# Editing a minibinder against an Alteromonas PfkB domain protein

The target is a carbohydrate kinase PfkB domain-containing protein from Alteromonas.

Target sequence: MRVGFIGECMAELKKVDGLLQEGFAGDTFNSAVYLKRTFPALESYFISAIGSDPLSKEMLEFTRGESINTRFLYAHPDKHIGLYKIYTDACGERSFTYWRNDSAAKGLMSLLNESDTASLTAMDMVLFSGISLAVLNREDLNKFWRLLEAVDL

Starting binder sequence: KVILYLDKKYNKLYIYFKDNSFMILSTKKGIKKSSLKSLKKKYKEYSEILLVLFKIFAKTIKKILR

Backbone model:
């Protein structure tokens, strides 16, 4: 069974015992990871965009290390992955600061080509979140609708 | 084929099936008995995967709301 996960994976920064730790997370990305661990026989695809920088390479390597197919994980020439930092207070309460306004994942629709869009019709299941239709320009909105139509067919 | 949309604003998982049927699951209120029955009977080949995804989203939303 082929499962496509459309969304954004961000770098996550947090302090643990006074030391800064780096990880990768996102709503659809976390779903891809946990679902693949639960059902190892799934053919899982993360459908997104990253940058071409060393941090994006780390994220690519992490994704492949989870046995998630990266065929549709595009390298944006000029943009970077989103980033957030978790702050945990003395009571255990978490707060978040985000740097993602111009992240590579927001450019996914412009990086998709027609051949790959057609190949996504082979997905048995597609999950998306974190993509807001209100922020898409007309061209990207049309590309997104064509993607959903191709998957539905 | 199945299309899934997670709506974190309204705490809902929208599930669209190829037969033009759909299901809406509340991650806040939990899965209704009728929805669980329908998923296990009508959509059996997807049921285990969809239930795991629902649990992942429900746990994530509860963690954020806490």

All structures and binding outcomes here are computed predictions, and none comes from an experiment.

## The second helix and the first strand

Q: Is E48I+L50F predicted to enhance affinity, reduce it or leave it alone?

A: Reduce it, by a wide margin. In the parent (the best design so far, here the starting one), the second helix rests E48 on target F39 and L50 on target M125. The candidate has no reliable modelled placement, so contacts cannot show which edit is responsible. Neither is kept.

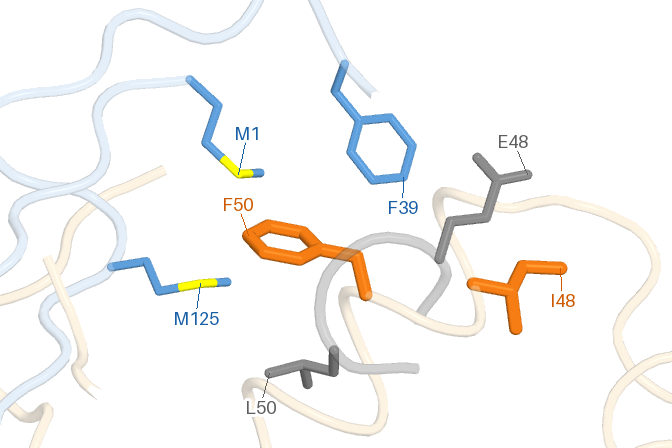
E48I+L50F overlaid on the parent's pose near target M1, F39 and M125, with old side chains gray, new ones orange and target residues blue. In every panel, a dashed line is a polar contact in that particular model; the text counts only contacts that most of the models share.

Q: Does K1A+V2Y leave predicted binding unchanged?

A: No, it falls sharply, and the parent stays. Binder K1 hydrogen-bonds to the backbone of target T121 and touches D124. Binder V2, in the first strand, pairs its backbone with target D124 and V126 and lies against M125. The candidate's position is uncertain, but losing the lysine or crowding the strand with tyrosine could be the cause.

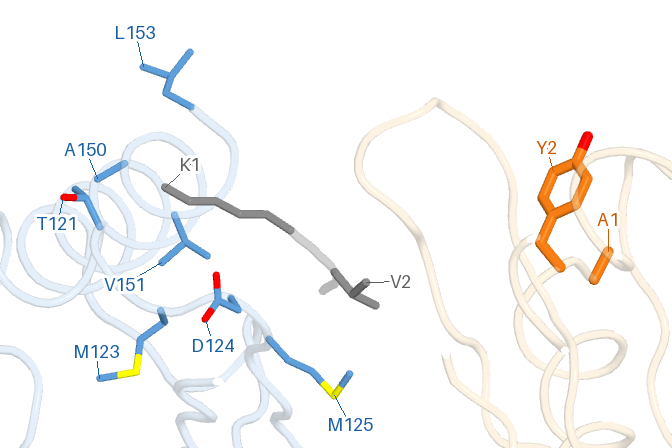
K1A+V2Y overlaid on the parent's pose, near target T121, D124 and M125.

Q: Which label fits the prediction for L4R+L53V: beneficial, detrimental or neutral?

A: Neutral, so neither edit is kept. Binder L4 lies against target M125 and L127 and pairs its backbone with V126 and F128, whereas R4 makes no lasting contact. On the binder's helix, V53 retains the contact L53 has with target L35 and adds L127. The binder sits differently, however, so this does not show that arginine fits the original interface.

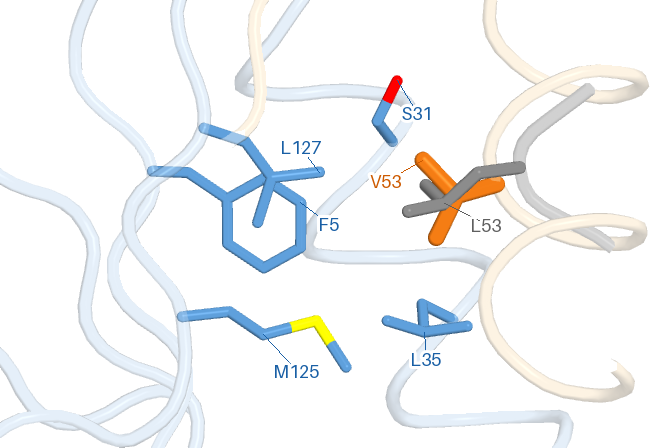
L53V among target S31, L35, M125 and L127.

Q: How does L4E+E45S affect the computed favourability of binding?

A: It drops steeply, and the parent stays. Binder E45 only grazes target M1, while binder L4 sits against the hydrophobic target residues M125 and L127. Burying a carboxylate there is plausibly costly, though the candidate yields no dependable pose to confirm it.

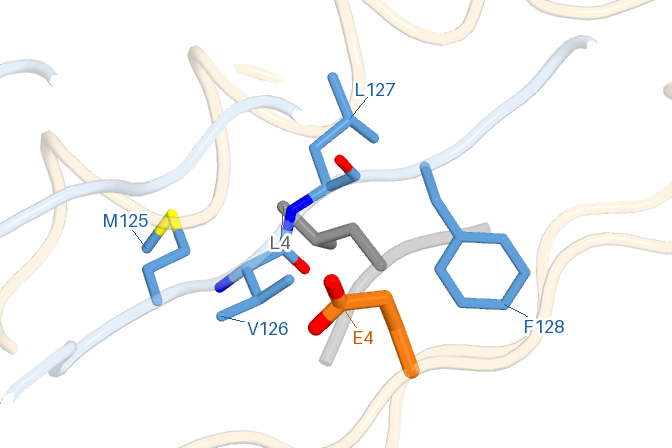
L4E overlaid on the parent's pose beside target M125, V126, L127 and F128.

## The loop after the first strand and the hydrophobic face

Q: Is the candidate with K8F+I49V expected to bind worse than the parent?

A: No, it is predicted to bind better and becomes the parent. Binder K8 forms a salt bridge with target D27; F8 gives this up and lies against D27 and S129. Binder V49 keeps target L35, F39 and M125 but loses M1.

Elsewhere, binder L6 and L53 gain target L127, and binder I56 gains target L35. Binder K1, I3 and F57 lose target D124, F128 and L127, respectively. An aromatic ring may be worth more than the salt bridge, but the edits are not tested separately.

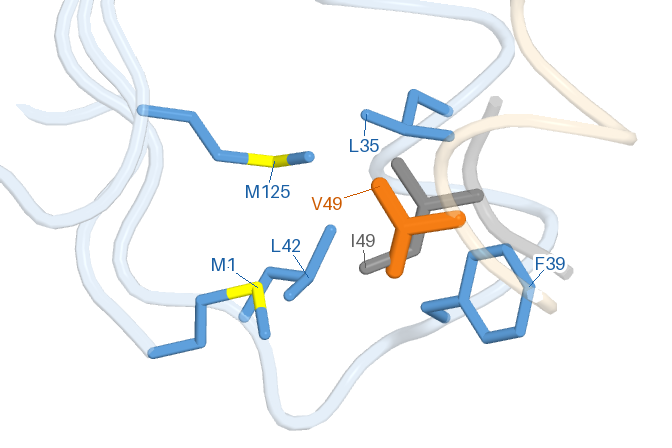
I49V beside target M1, L35, F39 and M125.

Q: Is L4I+T27A modelled as affinity-enhancing, affinity-reducing or affinity-neutral?

A: Affinity-enhancing, and both edits carry forward. Like leucine, binder I4 pairs with target V126 and F128 and touches L127. Binder loop position 27 has no stable contact before or after. Binder I3 regains target F128, while binder L6 loses target L127. Isoleucine's preference for strands may help, but the contacts do not explain the gain.

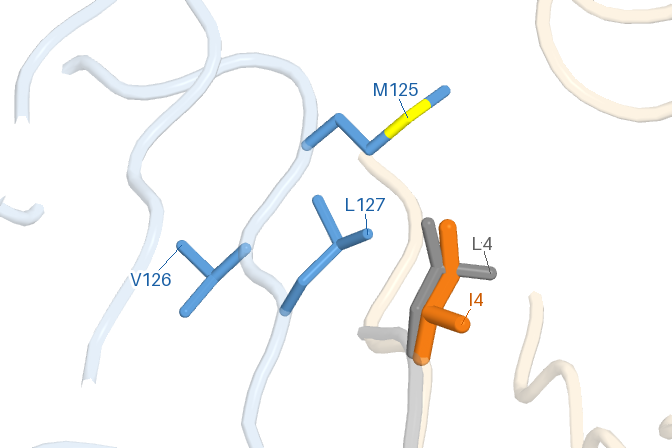
L4I beside target M125, V126 and L127.

Q: Does predicted binding stay the same with V49I+R66N?

A: Yes, roughly, and the parent is retained. Binder I49 recovers target M1 alongside L35, F39 and M125, and binder position 66 makes no lasting contact either way. Valine and isoleucine both seem to fit, which hints, without proving it, that K8F matters more in the earlier pair.

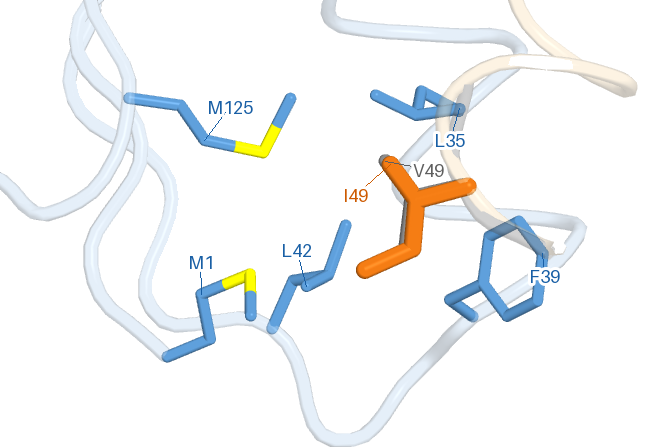
V49I beside target M1, L35, F39 and M125.

## Along the second helix

Q: Is E48D+T60Q beneficial, detrimental or neutral for predicted binding?

A: Beneficial, and this candidate becomes the parent. Binder D48 touches target F39 just as E48 does. Binder T60 has no steady partner, but the longer Q60 rests on target D27 and hydrogen-bonds to its backbone and to S31. These polar contacts are a plausible source of the gain, although E48D may contribute.

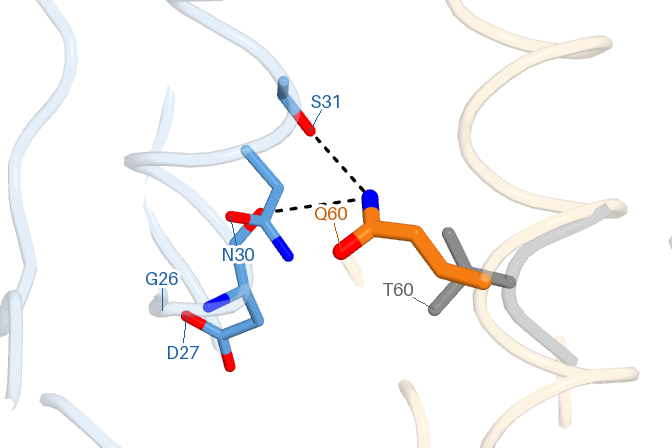
T60Q near target G26, D27, N30 and S31.

Q: What happens to the computed favourability of binding with E45M+L50K?

A: It goes far down, and both edits are dropped. In the parent, binder E45 only brushes target M1, and binder L50 sits on target M125. The candidate cannot be placed with confidence. Lysine's charge probably suits that hydrophobic contact poorly, but the effect of E45M is unknown.

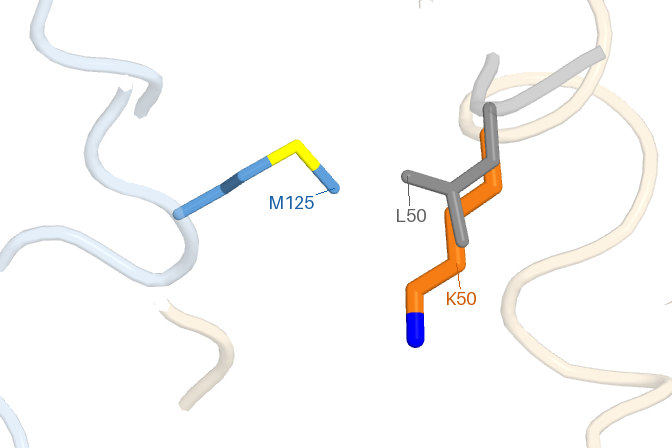
L50K beside target M125.

Q: Does F8M+L50F make a worse predicted binder than the parent?

A: Yes, so the parent stays. Binder M8 keeps target D27 but loses the S129 contact that the ring provides. Binder F50 still touches target M125, while binder Y46 no longer does. Thinner packing at the loop, a bulky ring disturbing its helix neighbour, or both could account for the decline.

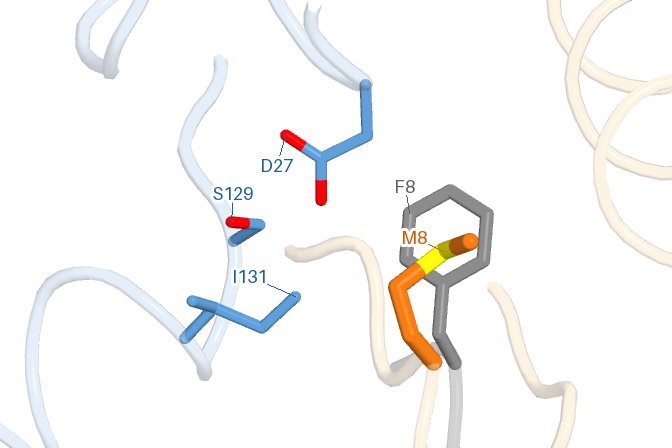
F8M near target D27, S129 and I131.

## The first strand, its loop and the middle of the helix

Q: How should the predicted effect of Y5R+F8R on affinity be categorised?

A: As affinity-reducing, and neither edit is kept. Binder Y5 spans target F128, S129 and G130, whereas R5 meets only F128. Binder R8 touches target D27 without a salt bridge and loses S129. Binder Q60 also loses its hydrogen bond to target S31. A positive charge near target D27 seems a poor substitute for aromatic packing.

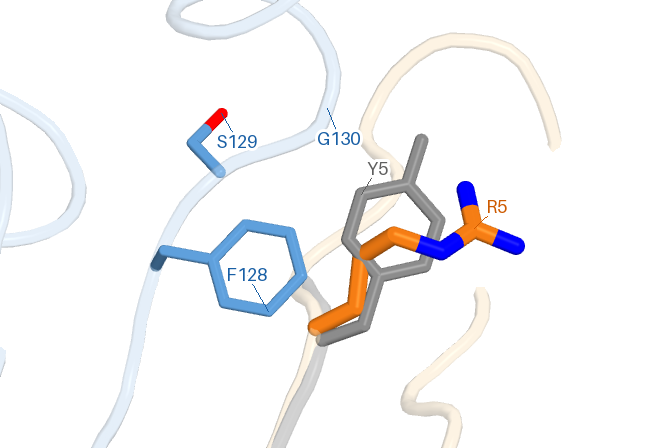
Y5R beside target F128, S129 and G130.

Q: Does Y5E+V52T leave modelled binding where it is?

A: Yes, about unchanged, and the parent stays. Binder E5 keeps target F128 but loses S129 and G130, while binder F8 picks up target I131. Threonine is shaped much like valine, and binder T52 retains target L35, T38 and F39. The tyrosine's wider reach appears dispensable.

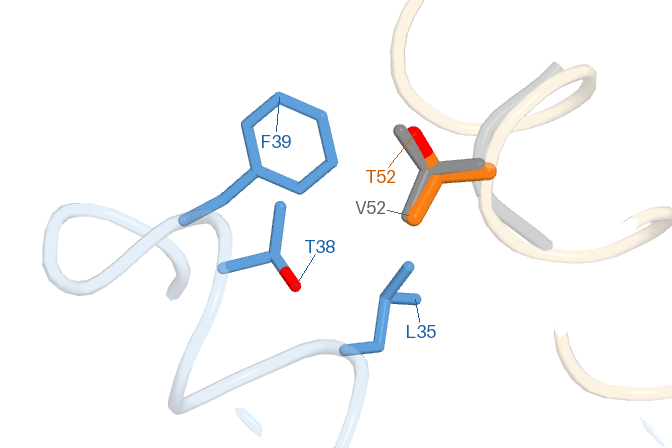
V52T against target L35, T38 and F39.

Q: Which describes I15V+V52T in the prediction: beneficial, detrimental or neutral?

A: Neutral, and it is not carried forward. Binder position 15, in the second strand, has no stable target contact with either side chain. Binder T52 again holds target L35, T38 and F39, and binder V2 gains target M125. The added hydroxyl seems tolerated without offering an advantage.

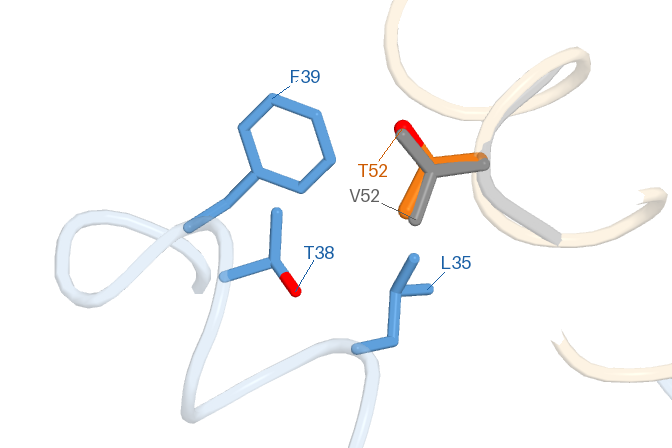
V52T with neighbouring target residues L35, T38 and F39.

Q: How does the modelled favourability of binding respond to F8L+L50Y?

A: It falls heavily, and the parent stays. The edits remove the binder's ring from target D27 and S129 and put a larger, more polar residue where leucine meets target M125. No trustworthy pose emerges. The result fits the other losses involving binder F8 and L50 but cannot separate their effects.

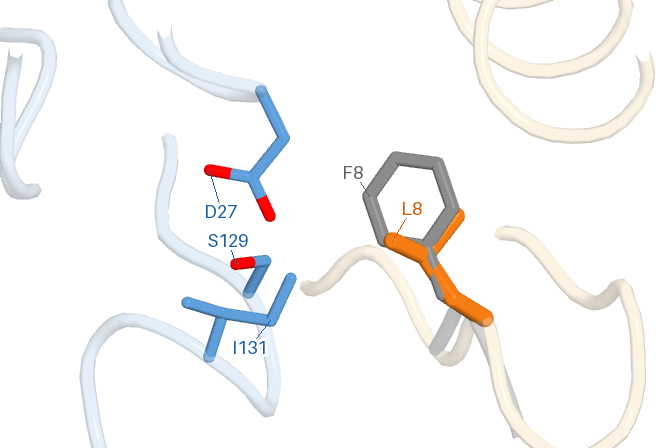
F8L near target D27, S129 and I131.

Q: Is Y5K+N11E predicted to bind worse than the parent?

A: No, about the same, and neither edit is kept. Binder K5 retains target F128 while losing S129 and G130. Binder position 11, in the second strand, makes no steady contact either way, and binder L6 gains target T28. Since binder position 5 tolerates either charge, F8R looks the likelier problem in Y5R+F8R.

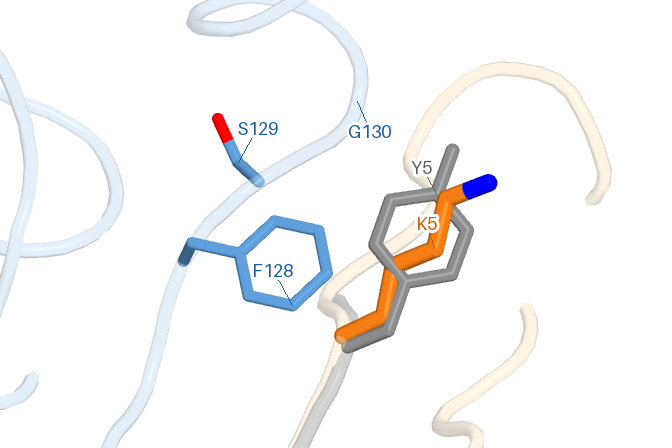
Y5K beside target F128, S129 and G130.

## The ends of the first strand and the scaffold

Q: Is K1R+L6F expected to raise affinity, lower it or do neither?

A: Neither, so the parent stays. Binder R1 loses the hydrogen bond to target T121 and only skims M123, D124 and V151. Binder F6 preserves backbone pairing with target F128 and G130 and contact with S129, and adds L127. Binder L53 and I56 gain target L35 and S31, respectively. The gains and the loss may cancel, or may each matter little.

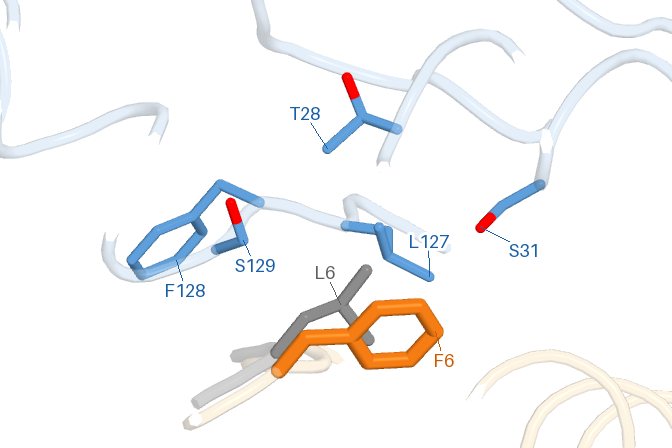
L6F among target T28, S31, L127, F128 and S129.

Q: Is computed binding unchanged by L25F+K40L?

A: No, it goes down, and the edits are dropped. Binder positions 25, in the third strand, and 40, in the first helix, have no lasting target contact before or after. Binder Y46 gains target D124, which does not explain the loss. An effect on the binder's own fold is possible.

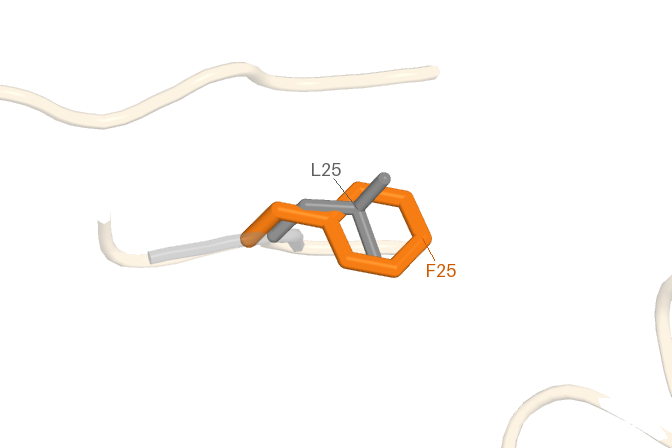
L25F, with no target residue near enough to be drawn.

Q: Is the predicted effect of V2I+V52T beneficial, detrimental or neutral?

A: Neutral, and the parent stays. Binder I2 keeps the backbone pairing with target D124 and V126 and adds contact with M125. Binder T52 retains target L35, T38 and F39, and binder K1 gains target V151. Isoleucine appears to suit the strand much as valine does.

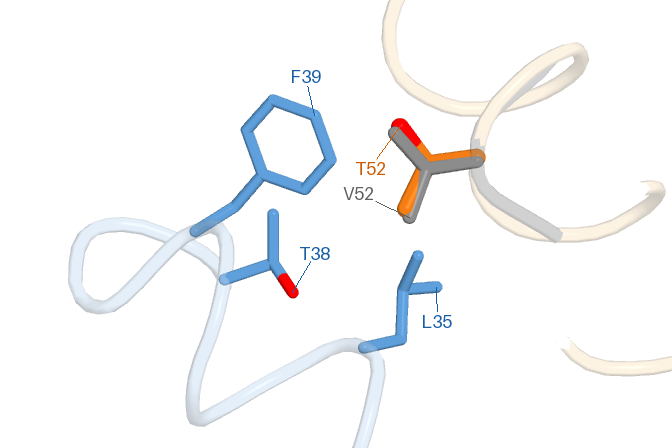
V52T next to target L35, T38 and F39.

## The whole interface

The best design overall carries L4I+K8F+T27A+E48D+I49V+T60Q. It is predicted to bind far better than the starting design, and its interface is modelled with confidence.

Final binder sequence: KVIIYLDFKYNKLYIYFKDNSFMILSAKKGIKKSSLKSLKKKYKEYSDVLLVLFKIFAKQIKKILR

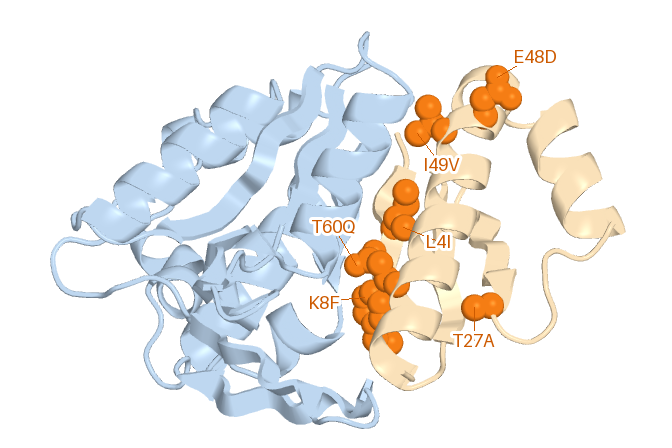
The final complex, with the target pale blue, the binder pale orange and side chains that differ from the start as orange spheres.

The predictions favour a binder whose first strand pairs, through the backbone at positions 2, 4 and 6, with target D124, V126, F128 and G130. Hydrophobic residues suit this strand: valine or isoleucine at 2, isoleucine at 3 and 4, and leucine or phenylalanine at 6. Binder position 5 is more permissive, while loop position 8 does best with phenylalanine against target D27 and S129.

On the binder's second helix, they favour compact side chains facing target L35, F39, M125 and L127: valine or isoleucine at 49, leucine at 50 and 53, and valine or threonine at 52. Binder Y46, D48 and I56 extend this face, and glutamine at 60 offers hydrogen bonds to target D27 and S31.

The predictions argue against charge at binder position 4, which accompanies either a changed pose or a large loss. They also disfavour lysine or aromatic residues at 50, replacing F8 with methionine, arginine or leucine, and the pairs K1A+V2Y and L25F+K40L. Because every candidate combines two edits, these preferences at single positions remain inferences.